Mutations in a minibinder against a phage gp6-like head-tail connector protein

Target, the gp6-like head-tail connector protein from Clostridium: MTTTVPEGILEMIKAYLHITWEDANTELNLIDAIESSVAYLQGIAGVSAIDFEVNRLARDLLKDRCRYINSQALEVFEKNFASELMSLHIQSLVDSQPDVVEV

Starting minibinder, 90 residues: STLKFELEMMDTLRDLAIELVKANVSEDDILKIVMKKMEELQEEEIEKMKKNGYSEEEIEEFKEMLKKNRKAQEDNIDYFTKVLVRRKNQ

Computed backbone of the complex, before any changes:
């Protein structure tokens, strides 16, 4: 399995989850959680790529989804973050469909 | 899931708001029309759940999630309507 997670994102998630030991299995599991969450959030937003360095809403959702995976609580993530996920979806809908006015 | 329905509903409401902006409907009237459509879509989804054999408990859970999310729904409608109106005026 190839990893596509930028090092800056991995370190941010490690800090957020208070992961201070460096163990290959822990890191592989975290990379998998990050990749899964990036794909999930890009699906919510309806875009091929999110810039998590500039999109704070998406970045906070990435952190929290990884936290829920790490705590074996993923099944309730959508219920608890429905409001934020709707906002991410709407933010992307508005930005990606600019031809409102001149038809 | 409730989220899937809500995202699809927002797509429909955005498309409606786009049409109303193109027709030069005022921002206040767009908000009223879109809010009414939201309530209609939610009622239609509940009726679909009944026809598809969802239990009364499942339907009540769906209604409670819609109620929980109502402010976020309203805030998002305000947001995209405002953006769409501003784009027309630019």
């Amino acid at each position: 399995m190839t990893t596509t997670v930028p090092e800056g994102i991995l370190e941010m998630i490690k800090a957020y989850l208070h992961i201070t030991w460096e163990d290959a299995n822990t890191e592989l599991n975290l990379i998998d959680a990050i990749e899964s969450s990036v794909a999930y959030l890009q699906g919510i937003a309806g875009v091929s790529a999110i810039d998590f360095e500039v999109n704070r809403l998406a970045r906070d959702l990435l952190k929290d989804r990884c936290r829920y995976i790490n705590s074996q609580a993923l099944e309730v993530f959508e219920k608890n973050f429905a409001s934020e996920l709707m906002s991410l979806h709407i933010q992307s809908l508005v930005d990606s469909q600019p031809d409102v006015v001149e038809v | 899931s409730t989220l899937k329905f809500e995202l699809e509903m927002m797509d429909t409401l955005r498309d409606l708001a786009i049409e109303l902006v193109k027709a030069n409907v005022s921002e206040d009237d767009i908000l009223k029309i879109v809010m009414k459509k939201m309530e209609e879509l939610q009622e239609e989804e509940i009726e679909k759940m009944k026809k598809n054999g969802y239990s009364e408990e499942e339907i009540e859970e769906f209604k409670e999630m819609l109620k929980k999310n109502r402010k976020a729904q309203e805030d998002n409608i305000d947001y995209f309507t405002k953006v769409l109106v501003r784009r027309k005026n630019q």

The site comprised a helical stretch of the target, from Glu78 to Val94, and the loop that followed it. The binder's first and third helices lay against its nonpolar side chains, including Leu85, Met86, Ile90, Leu93 and Val94, and formed scattered hydrogen bonds. All structures and binding effects were predicted by computation, and experiments might disagree with them. Every mutation was in the binder, and each variant was compared with the parent sequence, meaning the best design up to that point.

(1) With lysine in place of Glu6 and tyrosine in place of Arg87, predicted binding was greatly reduced. Glu6 had rested on target Met86, while Arg87 had lain against target Val94 and hydrogen-bonded to the backbone of Val94 and Gln97. The variant could not be placed reliably on the target, so the effects of the charge reversal and the aromatic ring remained unresolved.

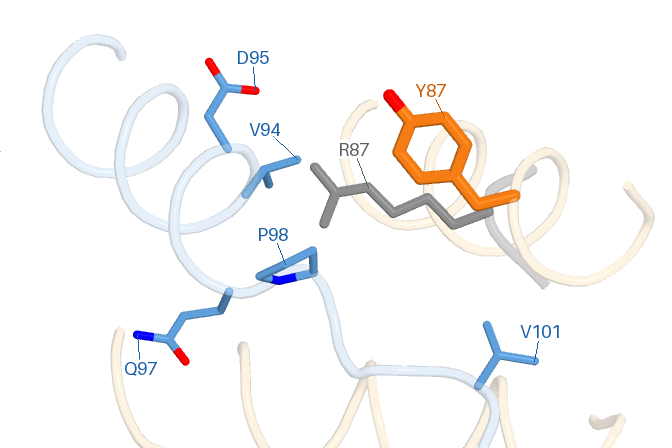
Tyrosine (orange) in place of Arg87 (gray), with the variant laid onto the parent's pose, near target Val94, Gln97 and Pro98 (blue). The close-ups each come from a single predicted structure, whose polar contacts are dashed; only those that persist from model to model count as bonds in the text.

(2) A variant with arginine in place of both Lys22 and Phe80, and isoleucine in place of Lys88, was predicted to bind far more weakly. Its binding position was uncertain. The lysines had touched target Val103 and Val101, respectively, and Phe80 had covered target Ile90 and Val94. A charge on that nonpolar patch was a plausible liability.

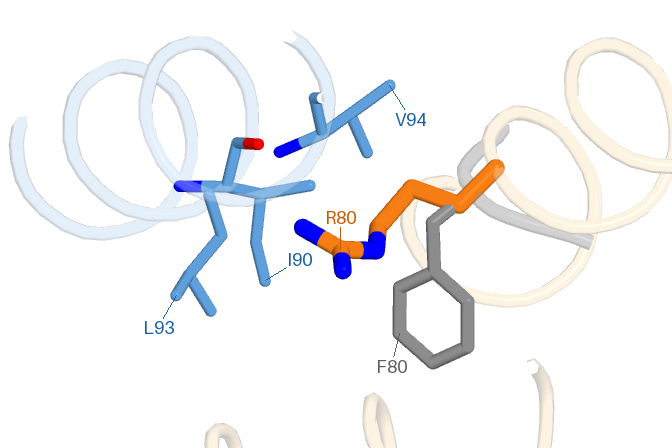
Arginine in place of Phe80, overlaid on the parent's pose, with target Ile90, Leu93 and Val94.

(3) Tyrosine in place of Met65 and alanine in place of Phe80 were predicted to impair binding severely. No dependable complex emerged. Met65 had leaned on target Lys79 and may have been sensitive to added bulk, while alanine's methyl group probably could not cover target Ile90 and Val94 as the ring had.

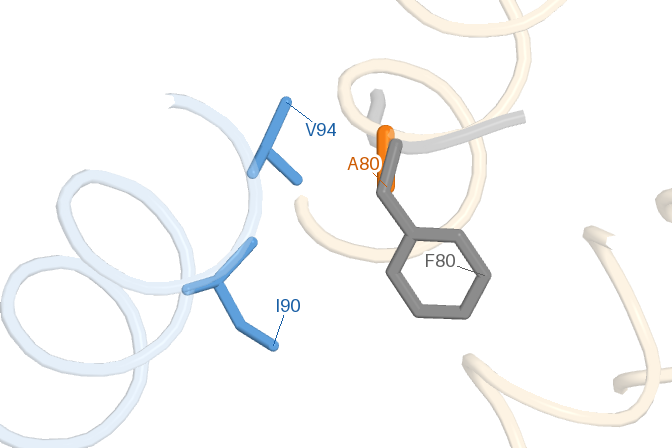
Alanine in place of Phe80, with target Ile90 and Val94.

(4) Glutamine in place of Leu7, with phenylalanine in place of Val21, sharply reduced predicted binding. Leu7 had nestled against target Met86 and His89, whereas Val21 had only grazed target Val100. A polar amide may have suited the leucine's environment poorly, but the modelled arrangement was too uncertain to show this.

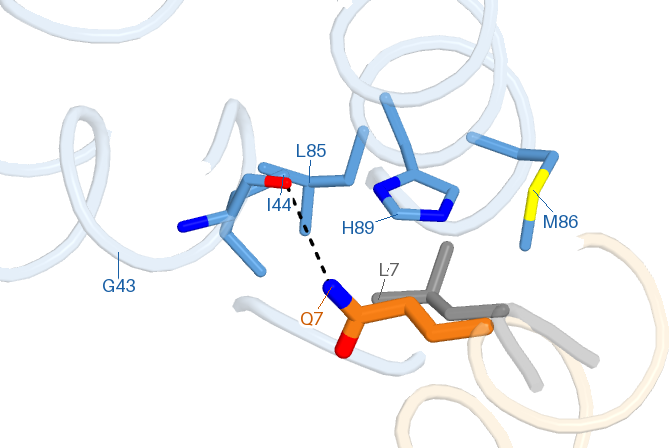
Glutamine in place of Leu7, with target Ile44, Leu85, Met86 and His89.

(5) Valine in place of Lys22 and tryptophan in place of Lys68 were predicted to diminish binding. Lys22 had reached target Val103, and Lys68 had donated a hydrogen bond to the backbone of target Lys79. Both mutations removed a long, flexible, charged side chain, but without a trustworthy complex the cause stayed unclear.

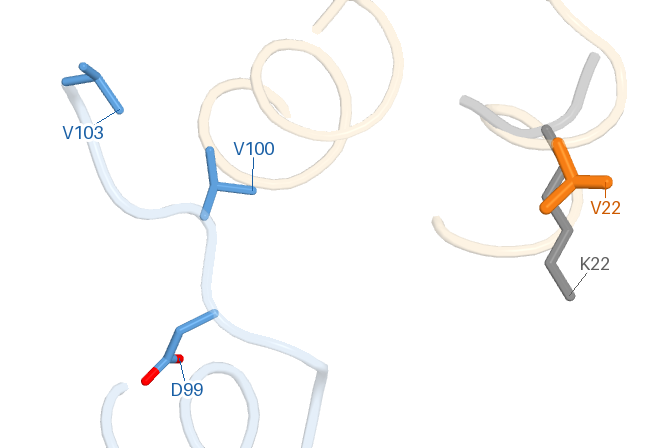
Valine in place of Lys22, with target Asp99, Val100 and Val103.

(6) With leucine in place of Ile18 and arginine in place of Lys88, predicted binding was essentially unchanged. Leu18 met target Val100 as its isomer had. Arg88 gave up the contact with target Val101, and binder Asn76 gained a hydrogen bond to target Ser87. These conservative mutations appeared tolerated, but the starting design remained the parent sequence.

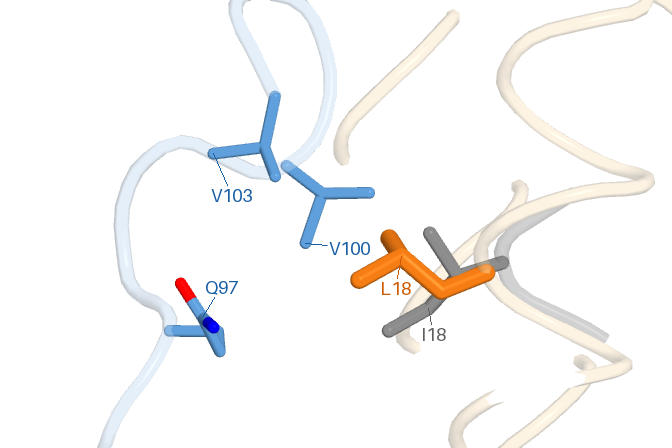
Leucine in place of Ile18, with target Gln97, Val100 and Val103.

(7) Methionine in place of Ala72, aspartate in place of Asn76 and tyrosine in place of Arg87 caused a large fall in predicted binding. The variant had no well-defined placement. Ala72 had sat against target Ser83, possibly with little room to spare, and Asn76 against target Ile90, an unfavorable neighbor for a carboxylate. Tyr87 was shared with variant 1 but was never tested alone.

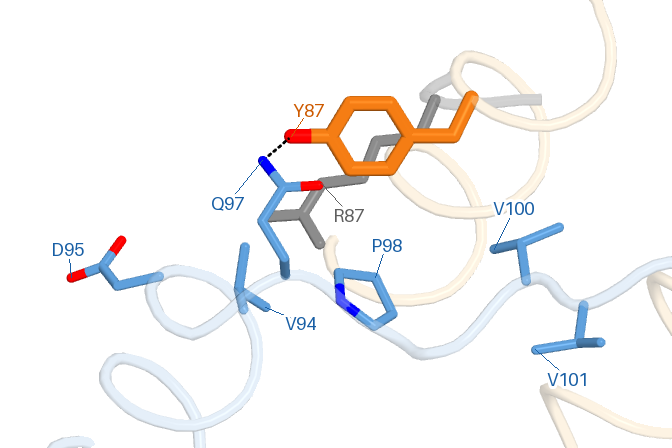
Tyrosine in place of Arg87, with target Val94, Gln97, Pro98 and Val100.

(8) Isoleucine in place of Leu3, with phenylalanine in place of both Glu6 and Met10, was predicted to improve binding. Ile3 kept its contacts with target Glu78 and Leu85 and added Ala82. Phe6 replaced an acidic side chain on target Met86, and Phe10 bridged Met86 and Ile90, where Met10 had reached only Ile90. Binder Leu7 gained target Ile44, and binder Asn69 and Asn76 hydrogen-bonded to the target's Ser83 backbone and Ser87, respectively. Aromatic rings pack well against methionine, which may have contributed. All three mutations entered the parent sequence.

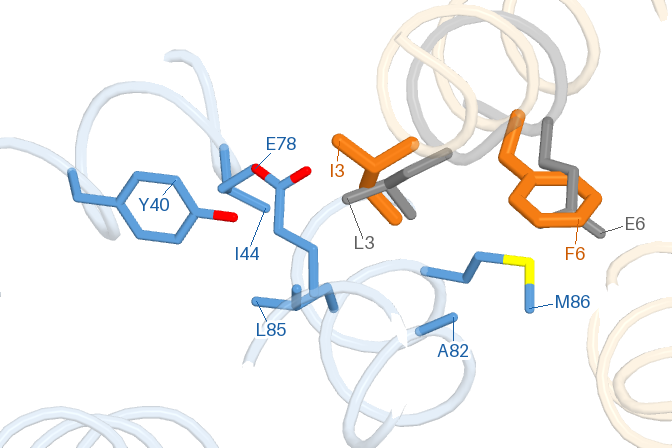
Isoleucine in place of Leu3 and phenylalanine in place of Glu6, with target Glu78, Ala82, Leu85 and Met86.

(9) With valine in place of Ile3 and alanine in place of Val83, the binder was predicted to bind much more weakly. Val3 retained the same target partners, but Ala83 only brushed target Val94, on which Val83 had rested. New hydrogen bonds, from binder Ser1 to target Glu78 and binder Asn69 to target Ser83, did not compensate. Shortening both side chains may have loosened the fit, although the contacts hardly explained so large a loss.

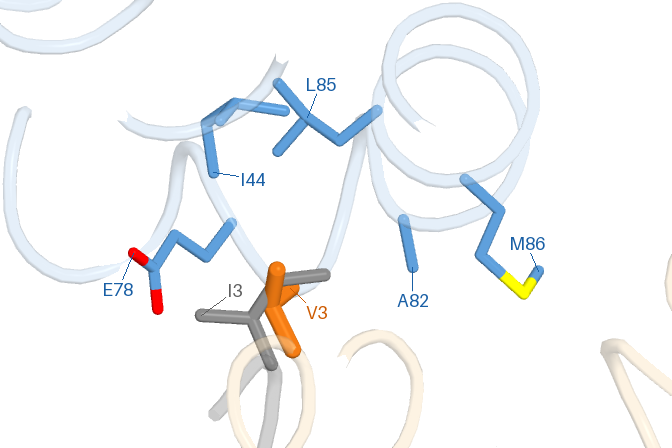
Valine in place of Ile3, with target Glu78, Ala82 and Leu85.

(10) Leucine in place of Phe6 and methionine in place of Tyr79 were predicted to diminish binding greatly. The complex became uncertain. The original rings had lain on target Met86 and in the target's Ile90 region, respectively. Since both replacements were nonpolar, the result suggested that ring size or shape mattered at one or both positions.

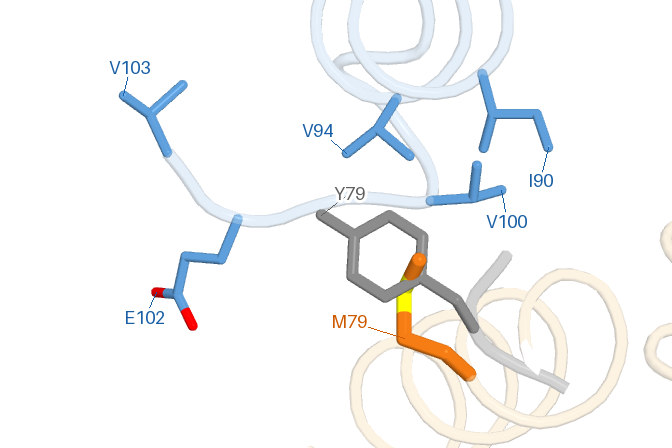
Methionine in place of Tyr79, with target Ile90 and Val94.

(11) Glutamate in place of Asp11 and asparagine in place of Lys68 left predicted binding about the same. The longer Glu11 preserved the hydrogen bond to target His89 and also lay against it. Asn68 had no lasting target contact, but Lys68 by then only skimmed target Lys79 and Asn80. The backbone of binder Leu7 gained a hydrogen bond to target His89, while binder Asn76 lost its bond to target Ser87. Neither mutation was kept.

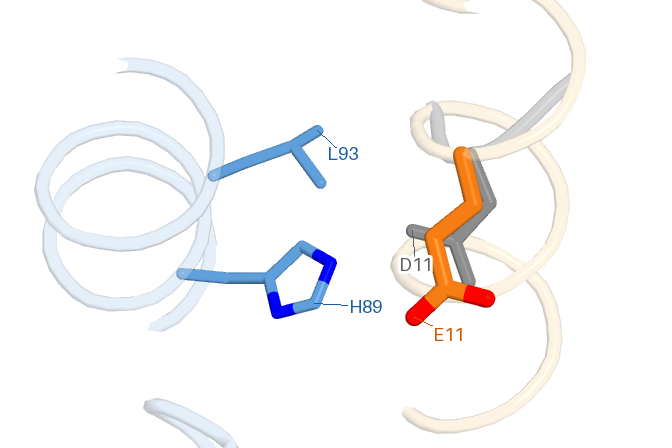
Glutamate in place of Asp11, with target His89 and Leu93.

(12) Predicted binding was strongly reduced by tyrosine in place of Phe6 and glutamine in place of Asn76. Tyr6 still met target Met86, and Gln76 kept both the hydrogen bond to target Ser87 and the contact with Ile90. Binder Leu7 gained a backbone hydrogen bond to target His89, but binder Ile3, Met65 and Asn69 lost interactions with target Ala82, Lys79 and Ser83, respectively. The extra hydroxyl or the longer amide may have shifted the helices.

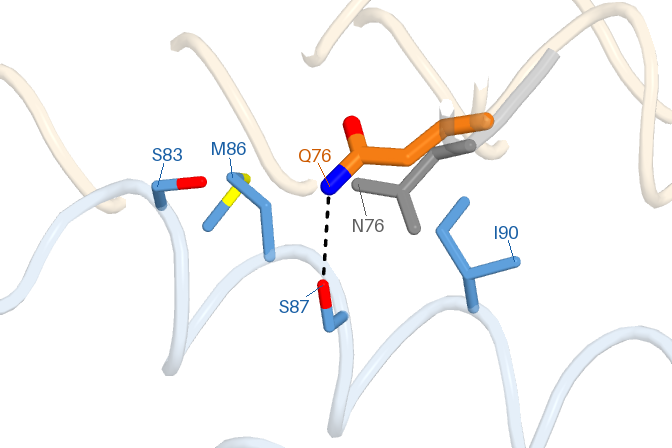
Glutamine in place of Asn76, with target Met86, Ser87 and Ile90.

(13) Leucine in place of Asp11, asparagine in place of Arg86 and methionine in place of Arg87 were predicted to impair binding heavily. Leu11 met target Leu93 but could not hydrogen-bond to His89. Position 86 stayed clear of the target, and Met87 reached target Val101, whereas Arg87 in this parent had only grazed Ser96. Binder Ile18 gained target Val100, while binder Ile3 lost target Ala82 and binder Asn76 lost its bond to target Ser87. The contrast with variant 11 suggested that the His89 bond was worth preserving.

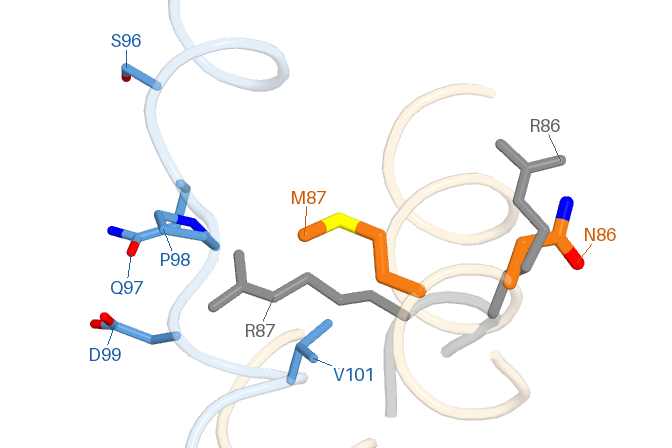
Methionine in place of Arg87 and asparagine in place of Arg86, with target Ser96, Gln97 and Val101.

(14) Aspartate in place of Glu61, leucine in place of Asn76 and glutamate in place of Lys82 were predicted to boost binding. Leu76 surrendered the hydrogen bond to target Ser87 but fitted against Met86, Ser87 and Ile90, while binder Ala72 lost touch with target Ser83. Positions 61 and 82 made no persistent target contact before or after. Broader nonpolar packing at 76 was a likely explanation, although indirect effects of the other mutations could not be excluded. This variant became the parent sequence.

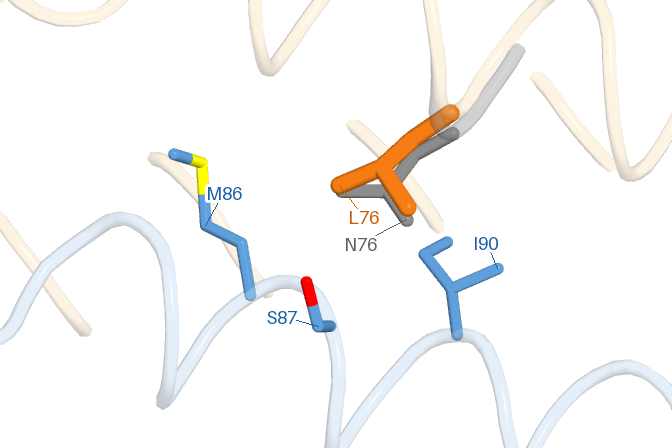
Leucine in place of Asn76, with target Met86, Ser87 and Ile90.

(15) With phenylalanine in place of Arg14 and isoleucine in place of Arg87, predicted binding was improved. Phe14 retained target Leu93 and Gln97 and added Val94. Ile87 gave up the arginine's packing and backbone hydrogen bond at target Val94, and only lightly touched Gln97, Pro98 and Val100. Binder Ala72 regained target Ser83. An uncharged ring plausibly suited the target's Leu93 and Val94 better than arginine, though neither mutation was isolated. Both were carried forward.

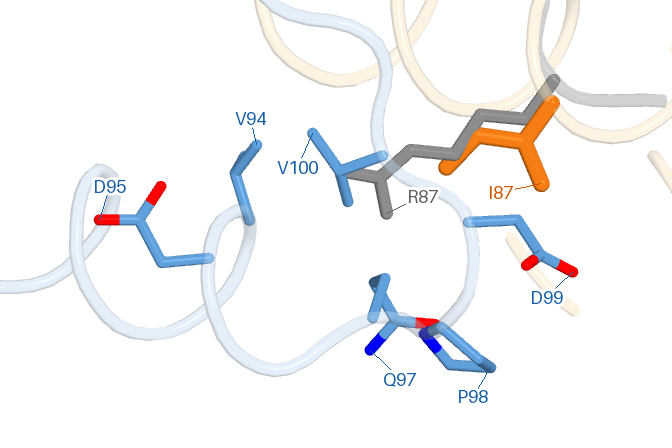
Isoleucine in place of Arg87, with target Val94, Gln97, Pro98 and Val100.

(16) A variant with tyrosine in place of Leu7 and methionine in place of Lys68 was predicted to bind far more weakly. Its position on the target was unreliable. Leu7 had fitted against target Ile44 and His89, while Lys68 had been marginal to the interface. Taken with variant 4, this suggested that position 7 favored a compact, nonpolar side chain.

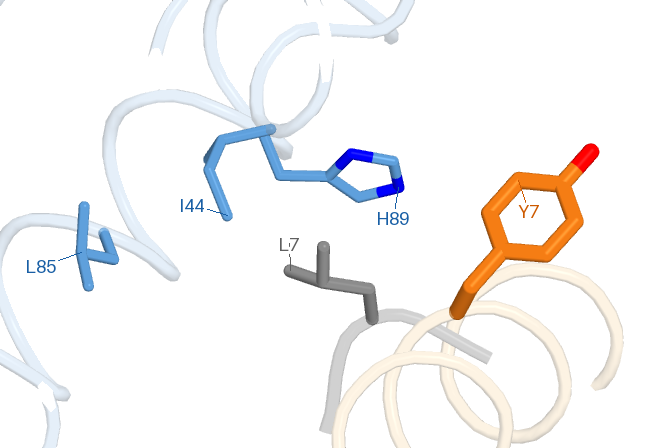
Tyrosine in place of Leu7, superimposed on the parent's pose, with target Ile44, Leu85 and His89.

(17) Glutamine in place of Lys68, valine in place of Leu76 and tryptophan in place of Arg86 steeply reduced predicted binding. Val76 kept target Ile90 but no longer reached Met86 or Ser87, and binder Ile3 lost target Ala82. Gln68 only skimmed target Lys79, and Trp86 lost the arginine's faint contact with target Val103. Valine was probably too short to fill the space that leucine had occupied.

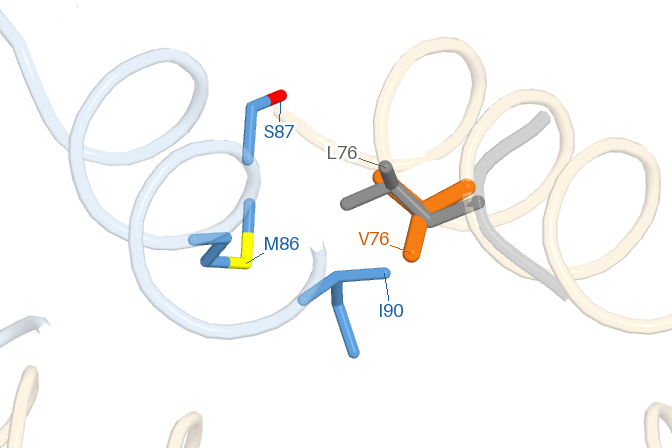
Valine in place of Leu76, with target Met86, Ser87 and Ile90.

(18) Leucine in place of Phe14, lysine in place of Ala72 and histidine in place of Gln90 were predicted to impair binding. Leu14 held target Leu93 but lost Val94 and Gln97. Lys72 kept target Ser83, reached Met86 and hydrogen-bonded to Ser87, while binder Gln73 lost target Met86. Binder position 90 remained away from the interface. The lysine's new interactions apparently did not offset the reduced coverage at 14 and 73.

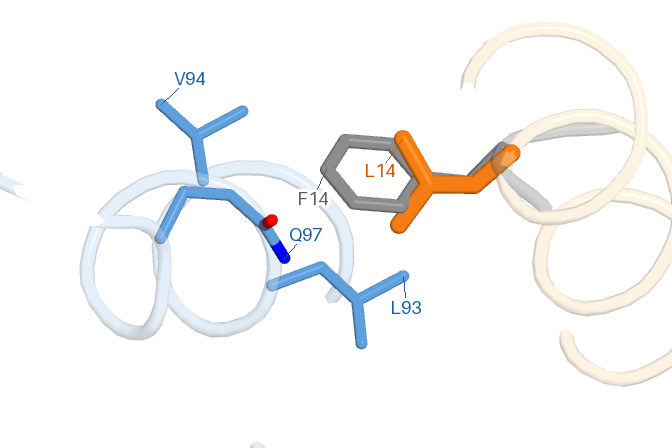
Leucine in place of Phe14, with target Leu93, Val94 and Gln97.

(19) With methionine in place of Phe14 and tryptophan in place of Leu76, predicted binding was greatly reduced. No credible complex was obtained. Methionine may have failed to span target Leu93, Val94 and Gln97 as the ring had, and tryptophan may have crowded target Met86, Ser87 and Ile90.

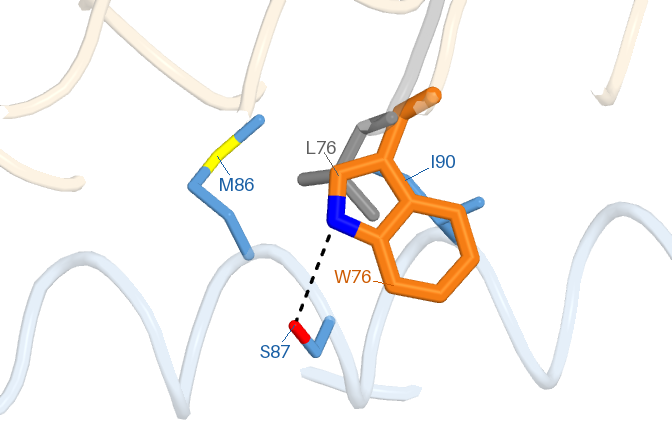
Tryptophan in place of Leu76, with target Met86, Ser87 and Ile90.

The best design was variant 15, which combined the mutations of variants 8, 14 and 15. It had a confidently modelled interface and was predicted to bind far more tightly than the starting design.

Final sequence: STIKFFLEMFDTLFDLAIELVKANVSEDDILKIVMKKMEELQEEEIEKMKKNGYSEEEIEDFKEMLKKNRKAQEDLIDYFTEVLVRIKNQ

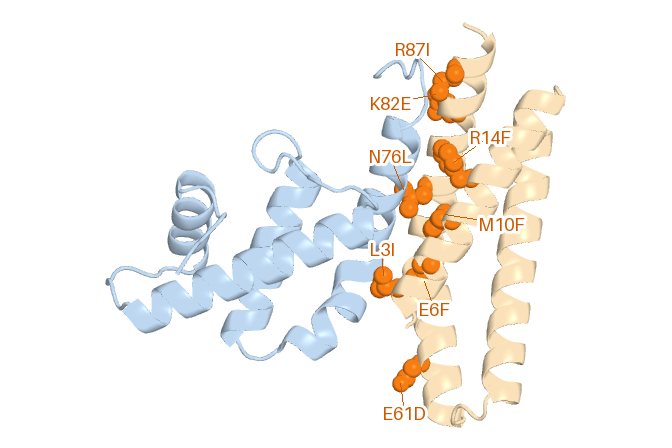
The final complex, with the target in pale blue, the binder in pale orange and side chains differing from the start as orange spheres.

The predictions favored close nonpolar coverage of the target helix, centered on its Met86 and Ile90. In the binder, this meant phenylalanine at 6 and 10 over target Met86, phenylalanine at 14 across target Leu93, Val94 and Gln97, and the rings of Tyr79 and Phe80 against target Ile90. Medium-sized aliphatic side chains suited the other main contacts: binder Ile3 against target Ala82 and Leu85, binder Leu7 against target Ile44 and His89, and binder Leu76 across target Met86, Ser87 and Ile90. An acidic residue at binder position 11 supplied the hydrogen bond to target His89, and the small binder Ala72 sat against target Ser83. Contacts with the distal part of the target's loop appeared less important.

The predictions disfavored variants that removed those aromatic rings, placed glutamine or tyrosine at binder position 7, made position 11 nonpolar, or filled position 76 with a smaller, bulkier or more polar residue than leucine. Because mutations were always made in combination, these preferences remained inferences, but together they pointed to well-fitted hydrophobic side chains ahead of added bulk or extra hydrogen bonds.